Biochemist: The target is a peptidase inhibitor family I36 protein from an unclassified Streptomyces.

Target sequence: MRRSVLKARITRSAGVALAAGVIGMGVMTTPAQAAAGSCYRDSICVWSKENFKGRYGRVEAQARHCTSSRSVGARSINNNTRFMLNMYSKTNCKGRVFSLNWGTKMKDGFPFPVKSFKTM

Starting antibody Fv, numbered sequentially along each chain: VH: EVQLVESGGGLVQPGGSLRLSCAASGFTFGNYEMHWVRQAPGKGLEWVARIGLRSGSTRYADSVKGRFTISADTSKNTAYLQMNSLRAEDTAVYYCARQEVITIDGVPAFDYWGQGTLVTVSS VL: DIQMTQSPSSLSASVGDRVTITCRASQDNNKFGDNLLAWYQQKPGKAPKLLIYWADELQSGVPSRFSGSGSGTDFTLTISSLQPEDFATYYCQQEGIDYWTFGQGTKVEIK

Structural biologist: Every structure and outcome here is predicted, and none is measured.

Biochemist: What does heavy-chain V101->E / light-chain N30->P do?

Structural biologist: Heavy-chain V101 rests against target E60, with a hydrogen bond between their backbones, while light-chain N30 grazes target F52 and K53. The mutant is predicted to bind better and becomes the running best. Neither new residue makes much contact, but the pose shifts, letting heavy-chain R50 form a salt bridge with target E60. That repositioning may explain the gain, which cannot be assigned to either mutation alone.

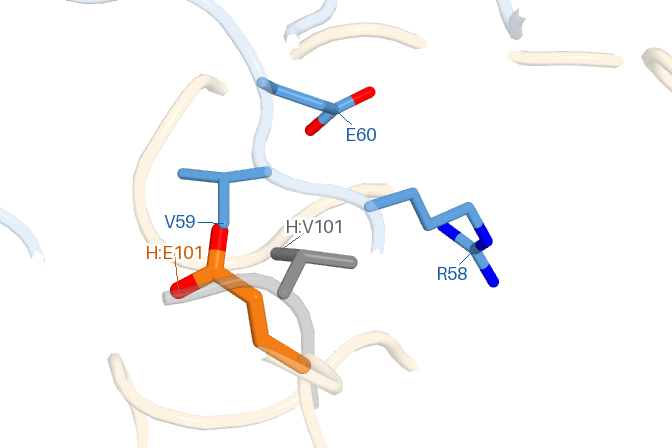
Heavy-chain V101->E near target R58, V59 and E60, with the old side chain gray, the new one orange and target residues blue. Throughout, dashed lines are the polar contacts of just the one model drawn; the text follows the consensus of the predictions, so the two can differ.

Biochemist: What about heavy-chain E100->H / light-chain L36->M?

Structural biologist: The glutamate forms a salt bridge with target R70, and the leucine lies against target Y56. The modelled interface deteriorates, so both mutations are dropped. Neither replacement keeps a steady contact. Losing the charge pair, the hydrophobic packing or both could be responsible.

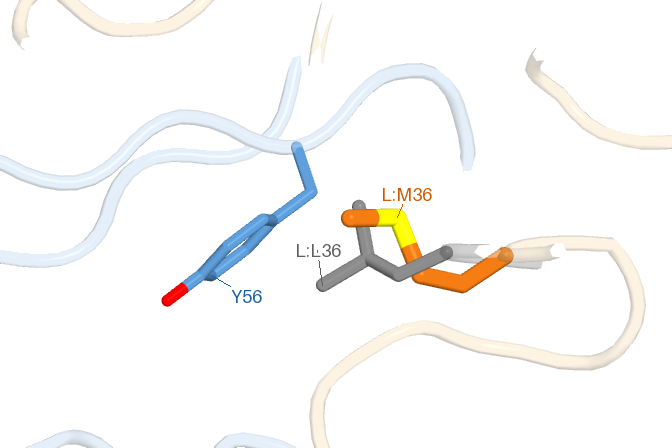
Light-chain L36->M beside target Y56.

Biochemist: And light-chain K31->L?

Structural biologist: The lysine packs against target Y56. This mutation is predicted to be neutral and is not kept. Leucine touches target Y40 and Y56, and its backbone hydrogen-bonds to target W47. However, light-chain D34 loses its own bond to that tryptophan, so the changes may cancel.

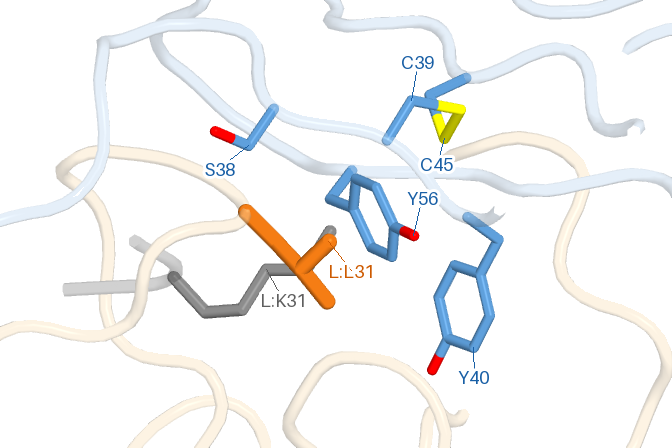
Light-chain K31->L near target S38, Y40 and Y56.

Biochemist: How does heavy-chain I102->F fare?

Structural biologist: The isoleucine contacts target G57 and R58, pairing backbones with the latter. The modelled interface improves, giving a new running best. Phenylalanine reaches target V46, G57, T67, S68, S69 and F117. Its larger ring probably covers this partly hydrophobic patch more fully.

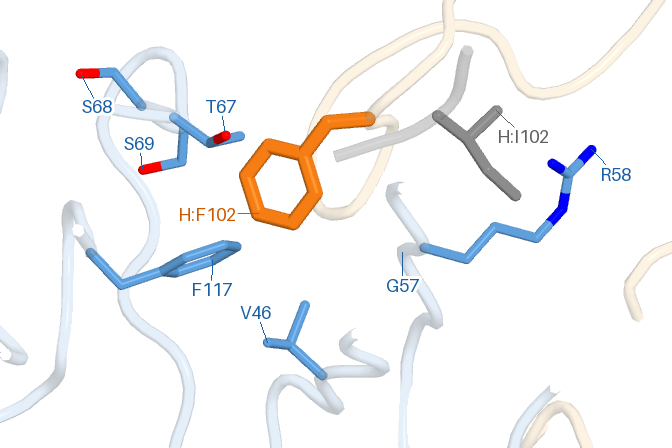
Heavy-chain I102->F among target V46, G57, T67, S68 and F117.

Biochemist: What happens with light-chain D98->E?

Structural biologist: The aspartate sits against target Y40. The mutation is predicted to be beneficial and is carried forward. Glutamate has no steady contact in this model, although heavy-chain S55 and D105 gain packing against target E60 and S69, respectively. The local contacts do not explain the improvement.

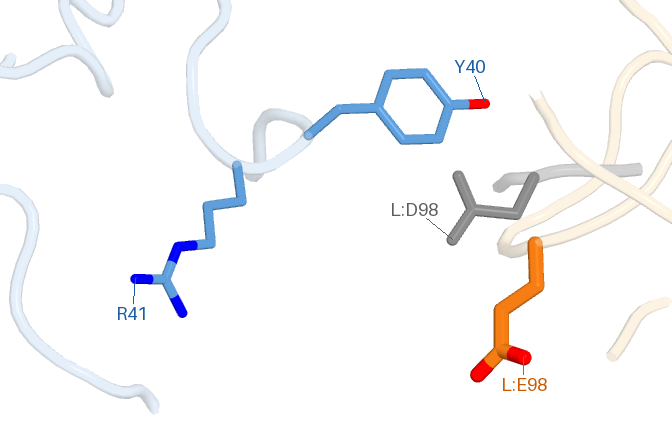
Light-chain D98->E near target Y40 and R41.

Biochemist: And heavy-chain E101->P?

Structural biologist: The glutamate touches target V59 and lies near the like charge of target E60. The mutant is predicted to bind far worse, so glutamate stays. Proline still touches target V59, but hydrogen bonds from heavy-chain R54 to target Q62 and from heavy-chain D105 to the target V72 backbone disappear. Despite new contacts elsewhere with target E60, proline's rigid backbone may distort the CDR-H3 loop.

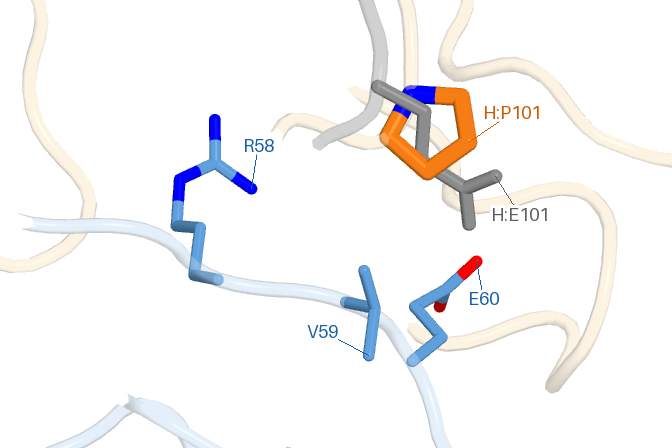
Heavy-chain E101->P alongside target R58, V59 and E60.

Biochemist: What does light-chain K31->F give?

Structural biologist: In the running best, the lysine contacts target S38 and bonds through its backbone to target W47. Predicted binding is about the same, and the mutation is left out. Phenylalanine keeps both contacts and adds target A34 and A36. Those small loop residues may offer a ring little useful burial.

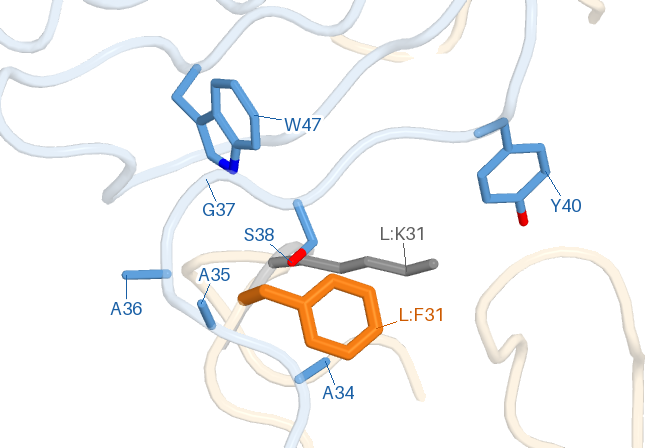
Light-chain K31->F near target A34, A36, S38 and W47.

Biochemist: How about heavy-chain G52->R?

Structural biologist: The glycine only brushes target E60. Arginine is expected to hurt badly and is rejected. It forms a salt bridge with target E60 but presses against the positive target R58, while heavy-chain R50 loses its own bridge to that glutamate. The bulky newcomer seems to displace an existing partner in a crowded, charged spot.

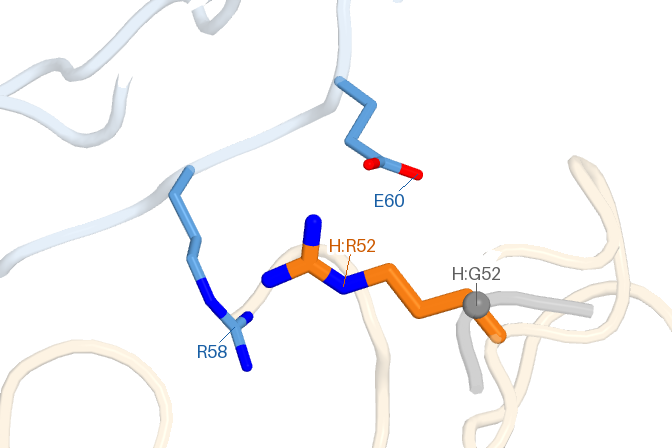
Heavy-chain G52->R beside target R58 and E60.

Biochemist: And heavy-chain I104->W?

Structural biologist: The isoleucine nestles among target V46, W47, S48, R55, Y56 and V72. The modelled interface deteriorates, leaving the running best unchanged. Tryptophan trades target R55 and Y56 for G73 and A74, and neighbouring heavy-chain D105 loses hydrogen bonds to the backbone of target S71 and V72. The ring is probably too large to fit without disturbing that neighbour.

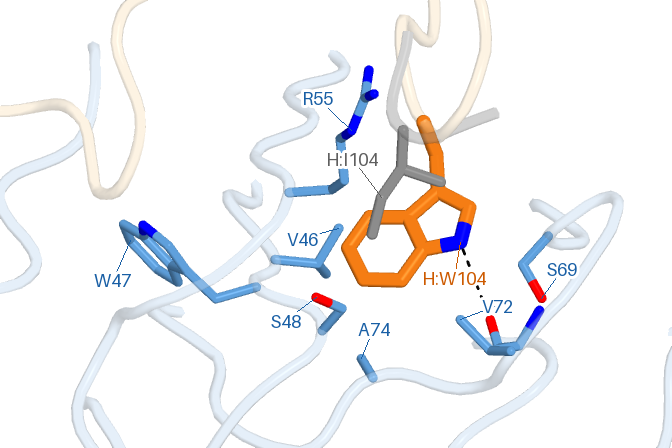
Heavy-chain I104->W among target V46, W47, S48, V72 and A74.

Biochemist: What is the effect of heavy-chain D105->K?

Structural biologist: The aspartate hydrogen-bonds to target S69 and S71 and to the backbone of target R70, S71 and V72. Lysine is predicted to be strongly deleterious and is discarded. It merely rests against target S71, and the pose shifts. A carboxylate can accept hydrogen bonds from hydroxyls and backbone amides, a role the long, positive lysine presumably cannot fill.

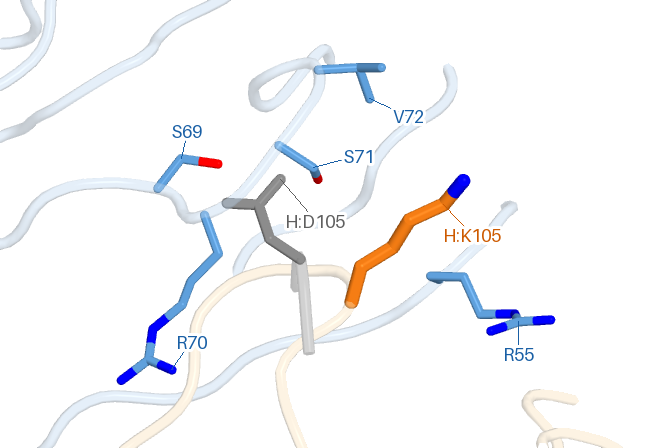
Heavy-chain D105->K near target S69, R70, S71 and V72.

Biochemist: What about heavy-chain S57->R?

Structural biologist: The serine has only glancing contact with target E60. The mutation is expected neither to help nor to hurt, so serine stays. Arginine gains a salt bridge with target D42, but light-chain D34 loses its packing and backbone pairing with target G54. That loss may offset the new bridge.

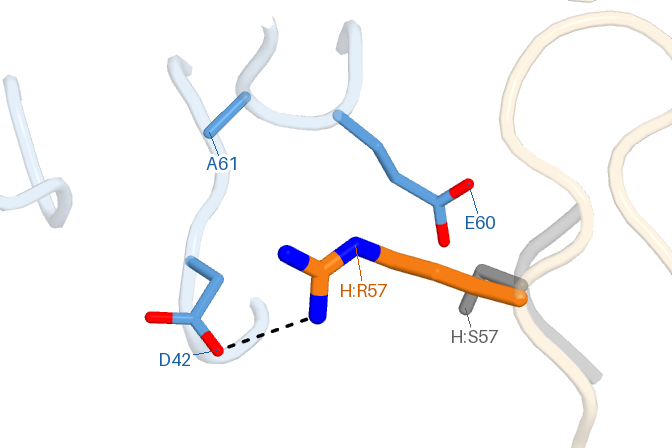
Heavy-chain S57->R near target D42, E60 and A61.

Biochemist: And heavy-chain D105->A?

Structural biologist: This replaces the same aspartate that bonds to the target loop from S69 to V72. The mutant is predicted to bind worse and is set aside. Alanine only skims target R55 and S71. Since a small neutral residue also falls short, the aspartate's hydrogen bonds appear valuable in themselves.

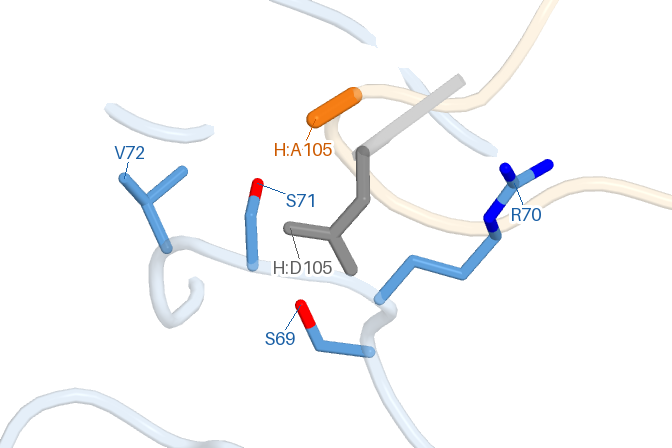
Heavy-chain D105->A beside target S69, R70, S71 and V72.

Biochemist: How does heavy-chain R59->S turn out?

Structural biologist: The arginine makes marginal contact with target Y40. Serine is expected to hurt, so it is not adopted. It finds no steady partner, and heavy-chain D105 loses packing against target S69. These small changes offer no clear explanation.

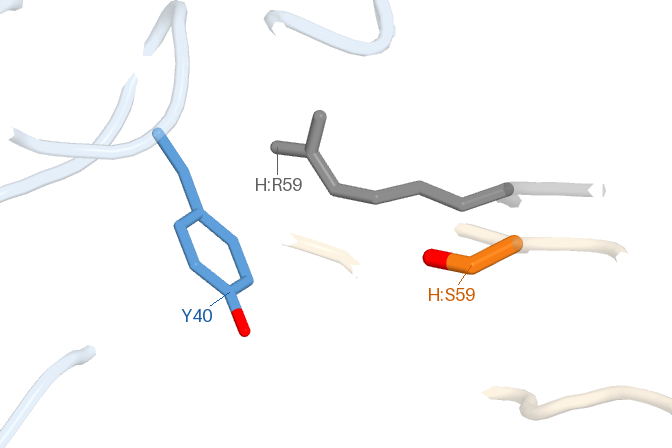
Heavy-chain R59->S near target Y40.

Biochemist: What does heavy-chain F102->E do?

Structural biologist: The ring contacts target V46, G57, R58, T67, S68, S69 and F117. The mutant is predicted to bind far worse, and phenylalanine stays. Its placement on the target is too uncertain to describe new contacts. Plausibly, glutamate both sacrifices the ring's packing and brings a charge that is costly to bury.

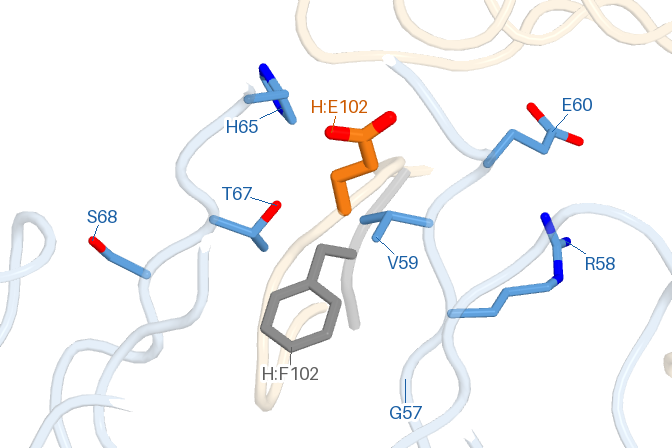
Heavy-chain F102->E, overlaid on the earlier design's pose, near target G57, R58, T67 and S68.

Biochemist: And light-chain K31->L on the present running best?

Structural biologist: Here the lysine touches target S38, with a backbone hydrogen bond to target W47. This time the modelled interface improves, and leucine is kept. It retains that bond and again packs against target Y40 and Y56. Light-chain D34 gains a hydrogen bond to the target G54 backbone, and light-chain E98 now contacts target R41. Leucine suits aromatic neighbours, but its earlier neutral result suggests that the benefit depends on the mutations adopted since.

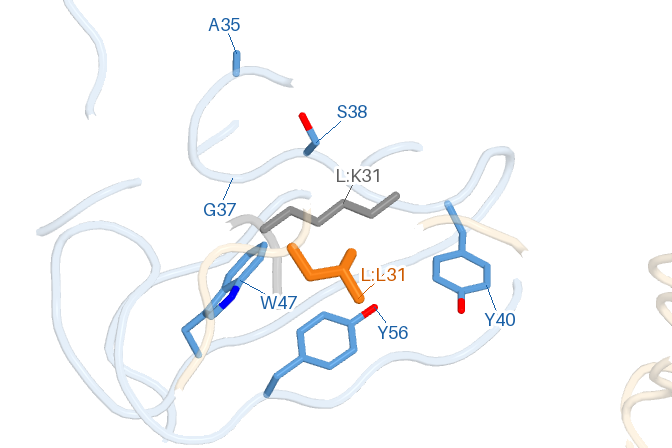
Light-chain K31->L among target S38, Y40, W47 and Y56.

Biochemist: What about heavy-chain R59->K / heavy-chain G106->V?

Structural biologist: The arginine lies near the like charge of target R41, and the glycine grazes target R70. The modelled interface deteriorates sharply, so neither mutation is kept. Lysine has no steady contact, valine still hardly reaches target R70, and heavy-chain R54 loses hydrogen bonds to target Q62 and the E60 backbone. Valine may restrict a loop that needs glycine's flexibility, but the two effects cannot be separated.

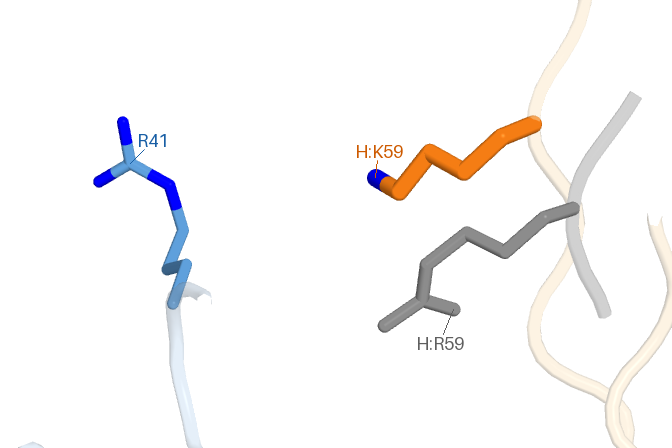
Heavy-chain R59->K near target R41.

Biochemist: Which design is best overall?

Structural biologist: The one carrying heavy-chain V101->E / I102->F and light-chain N30->P / K31->L / D98->E. It is predicted to bind far better than the start, with a confidently modelled interface.

Its sequence: VH: EVQLVESGGGLVQPGGSLRLSCAASGFTFGNYEMHWVRQAPGKGLEWVARIGLRSGSTRYADSVKGRFTISADTSKNTAYLQMNSLRAEDTAVYYCARQEEFTIDGVPAFDYWGQGTLVTVSS VL: DIQMTQSPSSLSASVGDRVTITCRASQDNPLFGDNLLAWYQQKPGKAPKLLIYWADELQSGVPSRFSGSGSGTDFTLTISSLQPEDFATYYCQQEGIEYWTFGQGTKVEIK

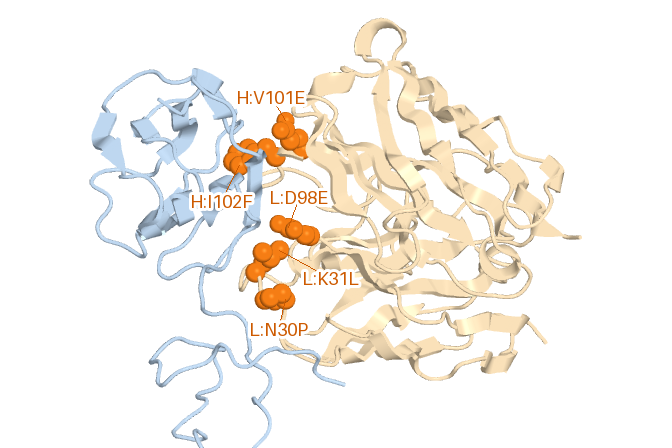
The final complex, with the target pale blue, the binder pale orange and side chains that differ from the start as orange spheres.

Biochemist: So what does this target want from a binder?

Structural biologist: The predictions favor an interface built around CDR-H3. Heavy-chain 102 does best with an aromatic ring against target V46 and F117, heavy-chain 104 with a moderately sized hydrophobic residue, and heavy-chain 105 with an aspartate bonding to the backbone of target R70 through V72. Glutamates at heavy-chain 100, facing target R70, and 101 are also favored, though that evidence comes partly from paired mutations.

Around this core, light-chain L31 suits target Y40 and Y56 in the final background. The model also pairs complementary charges: heavy-chain E33 and light-chain E95 with target R58, heavy-chain R50 with target E60, light-chain E57 with target R55, and light-chain E98 with target R41.

On the heavy chain, the predictions disfavor arginine at 52, serine at 59, proline at 101, glutamate at 102, tryptophan at 104, lysine or alanine at 105, and lysine at 59 combined with valine at 106. They tend to favor added contacts only where the surrounding hydrogen bonds and salt bridges largely survive.